# Fitting a minibinder to a PTS transporter IIB subunit

This site on subunit IIB of a Lactobacillales PTS mannose/fructose/sorbose transporter poses a mixed chemical problem: a binder must cover nonpolar helix and strand surfaces while accommodating the charges and exposed backbone around them. All structures and binding outcomes here are computed rather than measured.

Target sequence: MIQLVRIDDRLLHGQVAYSWKAELGYEAIVIVSNSAAEDNIRKAAIKMAKPDGVKLAIRNEEEAVALLKNSKLEALNVFVVVDSIQTADYVLRALDQKVKLNIGGIQKADNKEPLASFAYVTNDDKQMLRDLEADGFDIEFKLVPSDKPKKLTELDK

Starting 79-residue binder: NDFEDENFSEEIRFQILLLMRGDRRFFEFLLRLDERDRERFLELAEEELEELRERGMSEERVERARRELRRIIREVDRQ

Predicted complex (target, then binder):
Amino acid sequence: MIQLVRIDDRLLHGQVAYSWKAELGYEAIVIVSNSAAEDNIRKAAIKMAKPDGVKLAIRNEEEAVALLKNSKLEALNVFVVVDSIQTADYVLRALDQKVKLNIGGIQKADNKEPLASFAYVTNDDKQMLRDLEADGFDIEFKLVPSDKPKKLTELDK
Amino acid sequence: NDFEDENFSEEIRFQILLLMRGDRRFFEFLLRLDERDRERFLELAEEELEELRERGMSEERVERARRELRRIIREVDRQ
Repeated sequence: MIQLVRIDDRLLHGQVAYSWKAELGYEAIVIVSNSAAEDNIRKAAIKMAKPDGVKLAIRNEEEAVALLKNSKLEALNVFVVVDSIQTADYVLRALDQKVKLNIGGIQKADNKEPLASFAYVTNDDKQMLRDLEADGFDIEFKLVPSDKPKKLTELDK
Repeated sequence: NDFEDENFSEEIRFQILLLMRGDRRFFEFLLRLDERDRERFLELAEEELEELRERGMSEERVERARRELRRIIREVDRQ
């Protein structure tokens, strides 16, 4: 079963992978990124971050949803990591069940404003998150497993 | 196959080839790693360099690659 969908624009790196393994008990990681799926340098870096004994898949959006709906994954604890709010929205809405969204890392960029010290977003991004909450998705802002989670309403003033 | 191969040898060897050619993509690869992952990469890369030596790469080329690898990792760590 899918345990969590996390947004992290660095996708996966070792310290995050290990800490979230302890929290979630995941047996498989599905990385969803249209750009990383075509980038052998990024794939190699993501492979370096994978904990031993964990299954890893790196896919574009459409292939990731197809994989996540496969009955082979139903028996596994699955951690999904995506690189953007847009990709998170696509994946979350395509799944047969509602999965919690964790906002982990979204870097500074042009036209983005901080919602948290680790999460920079556009006005369109904020509206997408509001729409997800209105549609019944649970969203938490939490960088590391030991943090207290925050809600969008606490951050979007 | 739905999942990535557990074996890293091809990936490590490719990164060593980039290193030996002075290809910028090696530096970009290291920048994507955190410190833990760079330490793990260094261990795997040292093992692969020794394998290359055992298979006939000159000791001079292996030692030059080792020095360059450590130099670049120190540079990345300062970023």

Every mutation is in the binder and is made on the best design so far, initially the starting sequence.

## Phe14Ala/Asp37Ser

With Phe14Ala/Asp37Ser, the binder is predicted to hold the target less firmly. Position 37 trades a hydrogen bond to the backbone of target Gly14 for one to that of Met48 and leaves Ala49, while position 14 loses a glancing contact with target Ile41. Either loss may matter, and neither mutation is kept.

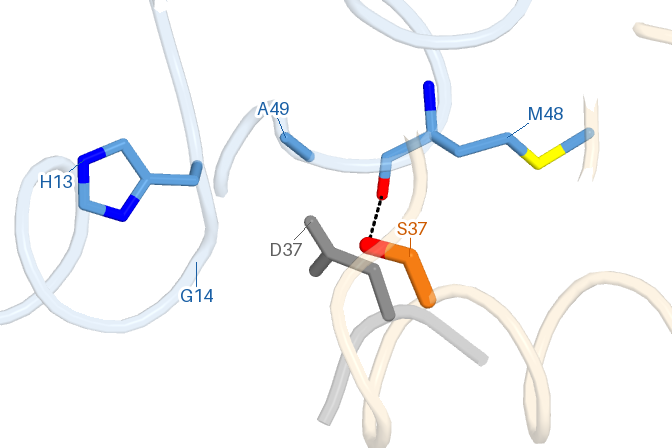
Asp37Ser beside target His13, Gly14, Met48 and Ala49, with the old side chain gray, the new one orange and target residues blue. Here and below, any dashes link polar atoms that lie close in one sampled model; the description keeps to bonds found in a majority of the models.

## Phe3Tyr/Asp34Glu

Predicted affinity after Phe3Tyr/Asp34Glu stands far below that of the starting design, which is retained. Binder Phe3 originally lies against target Lys55, Leu56 and Ala57, and binder Asp34 hydrogen-bonds to the target backbone at Gly14 and Gln15. The variant cannot be placed reliably, leaving the cause unresolved.

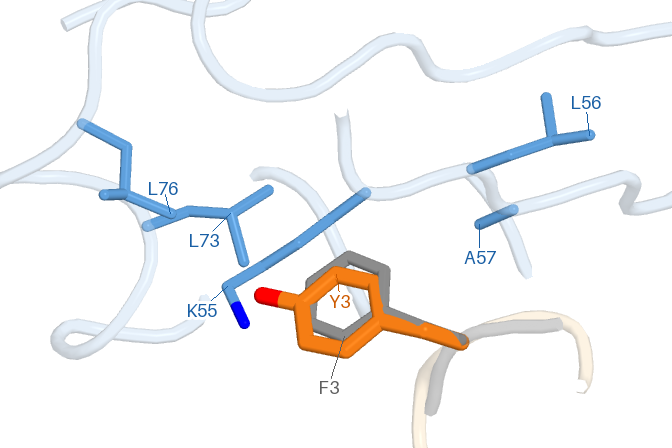
Phe3Tyr beside target Lys55, Leu56, Ala57 and Leu73.

## Asn7Asp/Glu11Tyr/Phe29Leu/Arg40His

Under Asn7Asp/Glu11Tyr/Phe29Leu/Arg40His, modelled binding deteriorates sharply. No dependable complex emerges, and the set is dropped. In the parent, binder Asn7 and Glu11 engage target Lys47, binder Phe29 covers target Ile41, Ala44, Ala45 and Met48, and binder Arg40 pairs with target Asp52. Several interactions are thus at risk together.

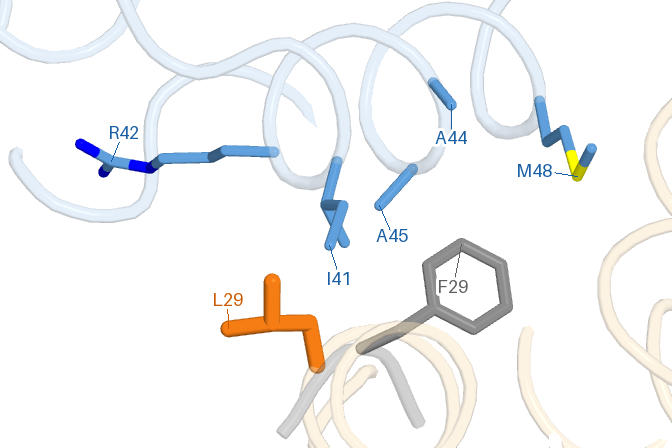
Phe29Leu beside target Ile41, Ala44, Ala45 and Met48.

## Phe3Trp/Leu44Gln

Binding after Phe3Trp/Leu44Gln is predicted to be stronger, and both mutations are carried forward. Tryptophan keeps phenylalanine's strand contacts and also reaches target Ala28, Val30, Leu67 and Leu73, whereas position 44 lets go of target Met48. The larger ring plausibly supplies the gain by burying more nonpolar surface, although it is not tested alone.

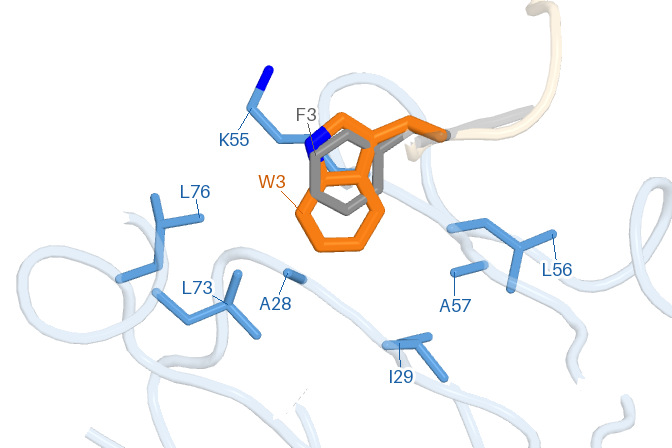
Phe3Trp beside target Ala28, Lys55, Leu56, Ala57 and Leu73.

## Phe8Tyr/Leu18Tyr/Leu33Ser/Arg36Met

With Phe8Tyr/Leu18Tyr/Leu33Ser/Arg36Met, the modelled binder holds the target much less firmly, and the set is discarded. The binder shifts: its Ser33 abandons target Ala45 and Met48, and its Met36 leaves target Gly14 and Tyr18. Binder Tyr8 adds target Met48, and position 18 stays off the interface. Lost nonpolar coverage may be responsible, since binder Phe29 also separates from target Ala44 and Met48.

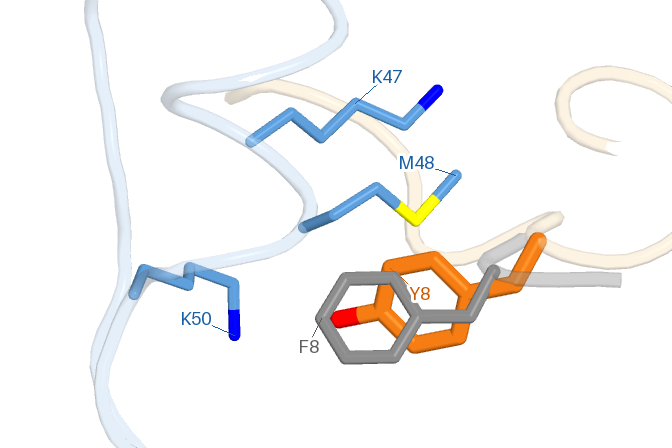
Phe8Tyr beside target Lys47, Met48 and Lys50.

## Glu6Gln/Phe8His/Asp34Glu/Arg36Tyr

Computed affinity after Glu6Gln/Phe8His/Asp34Glu/Arg36Tyr stands about level with that of the best design so far, which remains in place. Position 6 loses its salt bridge to target Lys50, while position 34 exchanges its hydrogen bonds for a bridge to target Arg10. Binder His8 bonds to the backbone of target Lys47, and binder Tyr36 rests on target Gly14 and Gln15. Gains and losses appear to cancel.

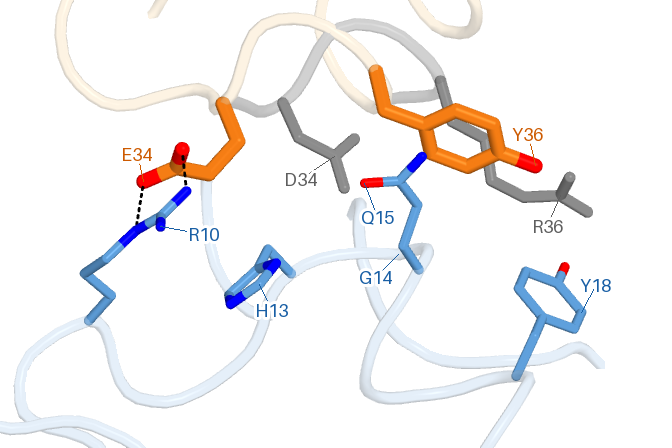
Asp34Glu/Arg36Tyr beside target Arg10, His13, Gly14 and Gln15.

## Glu4Lys/Glu6Leu/Leu18Trp/Arg40Lys

Following Glu4Lys/Glu6Leu/Leu18Trp/Arg40Lys, predicted binding deteriorates greatly. The binder's placement becomes uncertain, and nothing is kept. Its two glutamates previously paired with target Lys47, Lys50 and Arg59, so removing them and adding positive charge probably suits this region poorly. Lysine at position 40 may also fail to reproduce arginine's multiple hydrogen bonds.

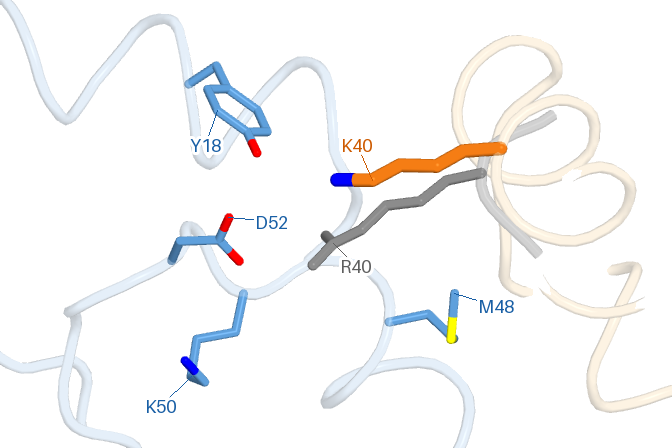
Arg40Lys, overlaid on the earlier design's pose, beside target Met48, Lys50 and Asp52.

## Arg25Gln/Glu28Asp

Binding after Arg25Gln/Glu28Asp is expected to be weaker, so the pair is dropped. Both side chains become shorter, yet both still touch target Ile41. The contacts do not explain the decline.

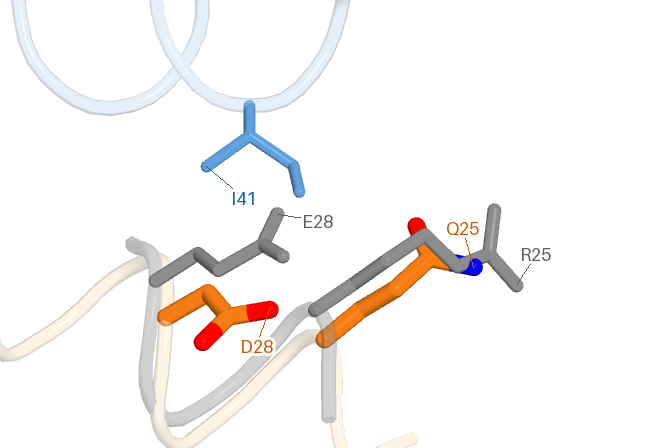
Arg25Gln/Glu28Asp beside target Ile41.

## Gln15Asp/Arg25Gln/Arg32Ala/Arg40Gln

With Gln15Asp/Arg25Gln/Arg32Ala/Arg40Gln, the binder's predicted hold is far looser. No reliable arrangement is found, and the set is rejected. Alanine removes most of a side chain that lay on target Arg42 and Ala45, and neutral binder Gln40 cannot form a salt bridge with target Asp52. Either could contribute, as could the large change in net charge.

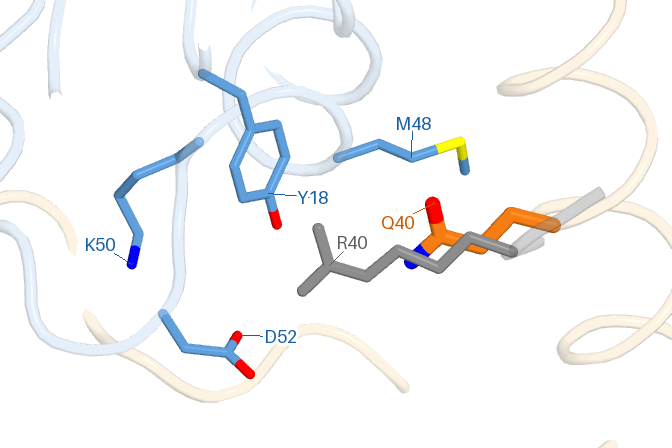
Arg40Gln beside target Met48, Lys50 and Asp52.

## Glu11Met/Glu39Arg

Predicted affinity after Glu11Met/Glu39Arg stands above that of the best design so far, and both mutations are adopted. Where glutamate touched only target Ala44, methionine also meets Lys47 and Met48. Position 39 makes no lasting contact in either form, so the flexible nonpolar chain on the target helix is the likelier contributor.

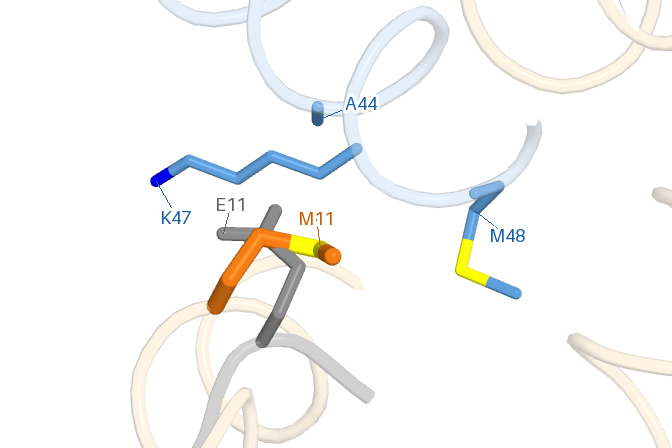
Glu11Met beside target Ala44, Lys47 and Met48.

## Phe8Tyr/Phe14Trp/Arg32Leu/Leu33Met

Under Phe8Tyr/Phe14Trp/Arg32Leu/Leu33Met, computed binding improves, and all four are carried forward. Binder Leu32 removes a positive charge from beside target Arg42 and adds contact with Ile41, while binder Tyr8 gains a hydrogen bond to the backbone of target Lys47. Binder Met33 still covers target Ala45 and Met48, and position 14 remains unengaged. Relieved repulsion and the new bond may both help, but their shares cannot be separated.

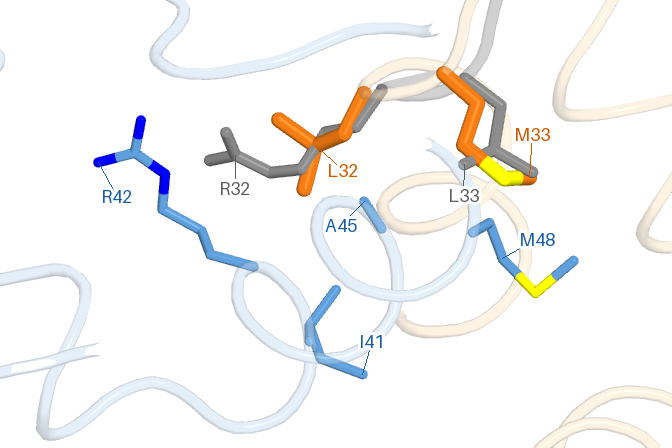
Arg32Leu/Leu33Met beside target Ile41, Arg42, Ala45 and Met48.

## Met11Phe/Leu32Met/Arg36Ala/Asp37Asn

Binding after Met11Phe/Leu32Met/Arg36Ala/Asp37Asn is predicted to be much weaker, and none is retained. Position 32 keeps its partners, but position 11 loses target Lys47 and position 36 loses target Gly14 and Tyr18. Binder Asn37 touches only target Ala49, without the bond to Gly14. These losses probably add up.

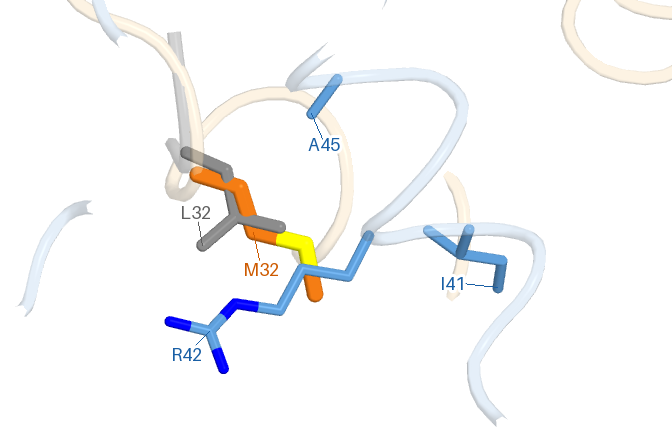
Leu32Met beside target Ile41, Arg42 and Ala45.

## Phe27Glu/Glu35Arg

With Phe27Glu/Glu35Arg, the modelled binder holds the target about as firmly, and the pair is not adopted. Neither position consistently meets the target before or after, which may explain why such large chemical changes are tolerated.

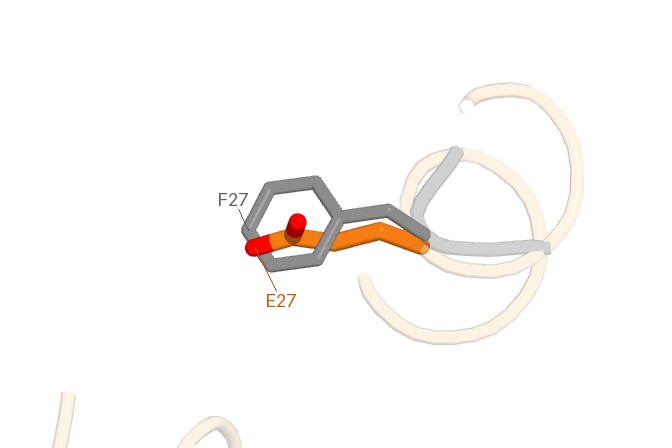
Phe27Glu, with no target residue near enough to draw.

## Asp2Tyr/Glu4Met

Expected affinity after Asp2Tyr/Glu4Met stands roughly level with that of the best design so far, which is kept. Salt bridges to target Lys72, Lys47 and Arg59 give way to a hydrogen bond with Asn70 and packing against Ile58. The binder's backbone bonds to target Arg59 and Leu56 persist, perhaps making these side chains exchangeable.

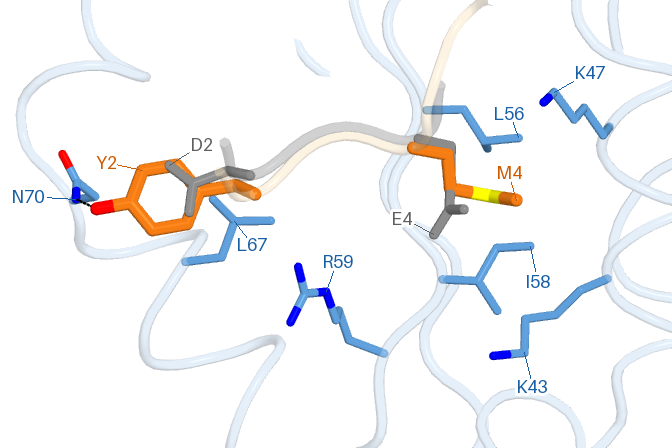
Asp2Tyr/Glu4Met beside target Leu56, Ile58, Arg59 and Asn70.

## Tyr8Asp/Met11Lys

Following Tyr8Asp/Met11Lys, predicted binding deteriorates steeply, and both are discarded. Binder Asp8 only grazes target Lys47, losing tyrosine's hydrogen bond. Binder Lys11 replaces methionine's packing with a positive charge near that same lysine, so repulsion likely compounds the lost contact.

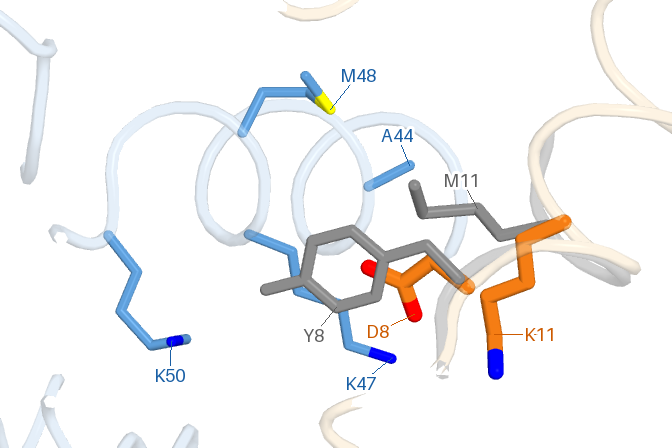
Tyr8Asp/Met11Lys beside target Ala44, Lys47 and Met48.

## Gln15Phe/Asp37Trp

Computed binding after Gln15Phe/Asp37Trp is far weaker, and neither is kept. Binder Phe15 settles on target Ala44, which glutamine only brushed. Binder Trp37 spreads across target Leu12, His13, Gly14, Ala17, Tyr18 and Ala49 but lacks the Gly14 hydrogen bond, and binder Phe29 loses target Met48. The added bulk apparently disturbs more than it contributes.

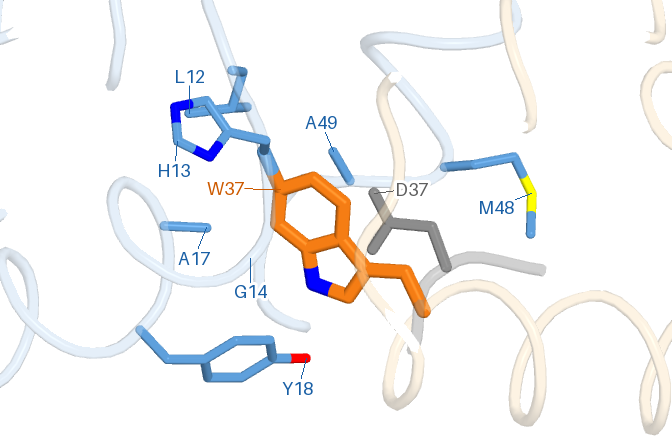
Asp37Trp beside target His13, Gly14, Tyr18 and Ala49.

## The resulting design

The best design overall carries Phe3Trp/Phe8Tyr/Glu11Met/Phe14Trp/Arg32Leu/Leu33Met/Glu39Arg/Leu44Gln. Its interface is confidently modelled, and it is predicted to bind far better than the start.

Final sequence: NDWEDENYSEMIRWQILLLMRGDRRFFEFLLLMDERDRRRFLEQAEEELEELRERGMSEERVERARRELRRIIREVDRQ

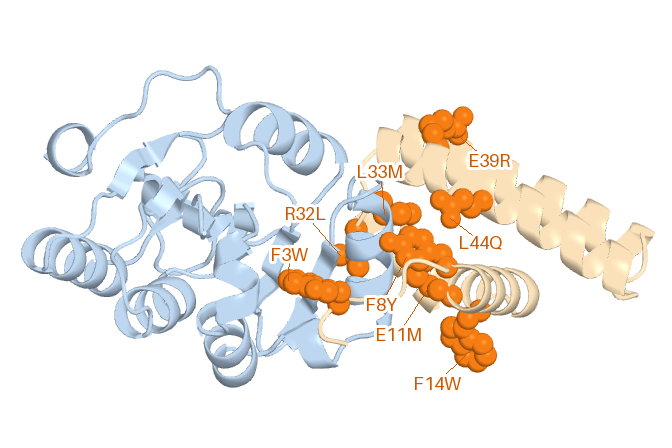
The final complex, with the target pale blue, the binder pale orange and side chains that differ from the start as orange spheres.

## What the predictions favor

The predictions favor nonpolar coverage of two target surfaces. Binder Trp3 spans the strands near target Val30 and Leu56, while binder Met11, Phe29, Leu32, Met33 and Phe41 cover the target helix from Ile41 to Met48. An aromatic hydrogen-bond donor at binder position 8 suits target Lys47.

Polar anchors flank this packing. Binder Asp34 and Asp37 bond to the backbone around target Gly14, where a large side chain at binder position 36 also rests. Binder Arg40 engages target Asp52 and the backbone of Met48 and Lys50. Every design replacing binder Asp37 or Arg40 fares worse, although always alongside other mutations.

The predictions disfavor positive charge beside target Arg42 or Lys47, small polar residues at binder positions 8 and 33, and bulk gained at the cost of a hydrogen bond to the target backbone.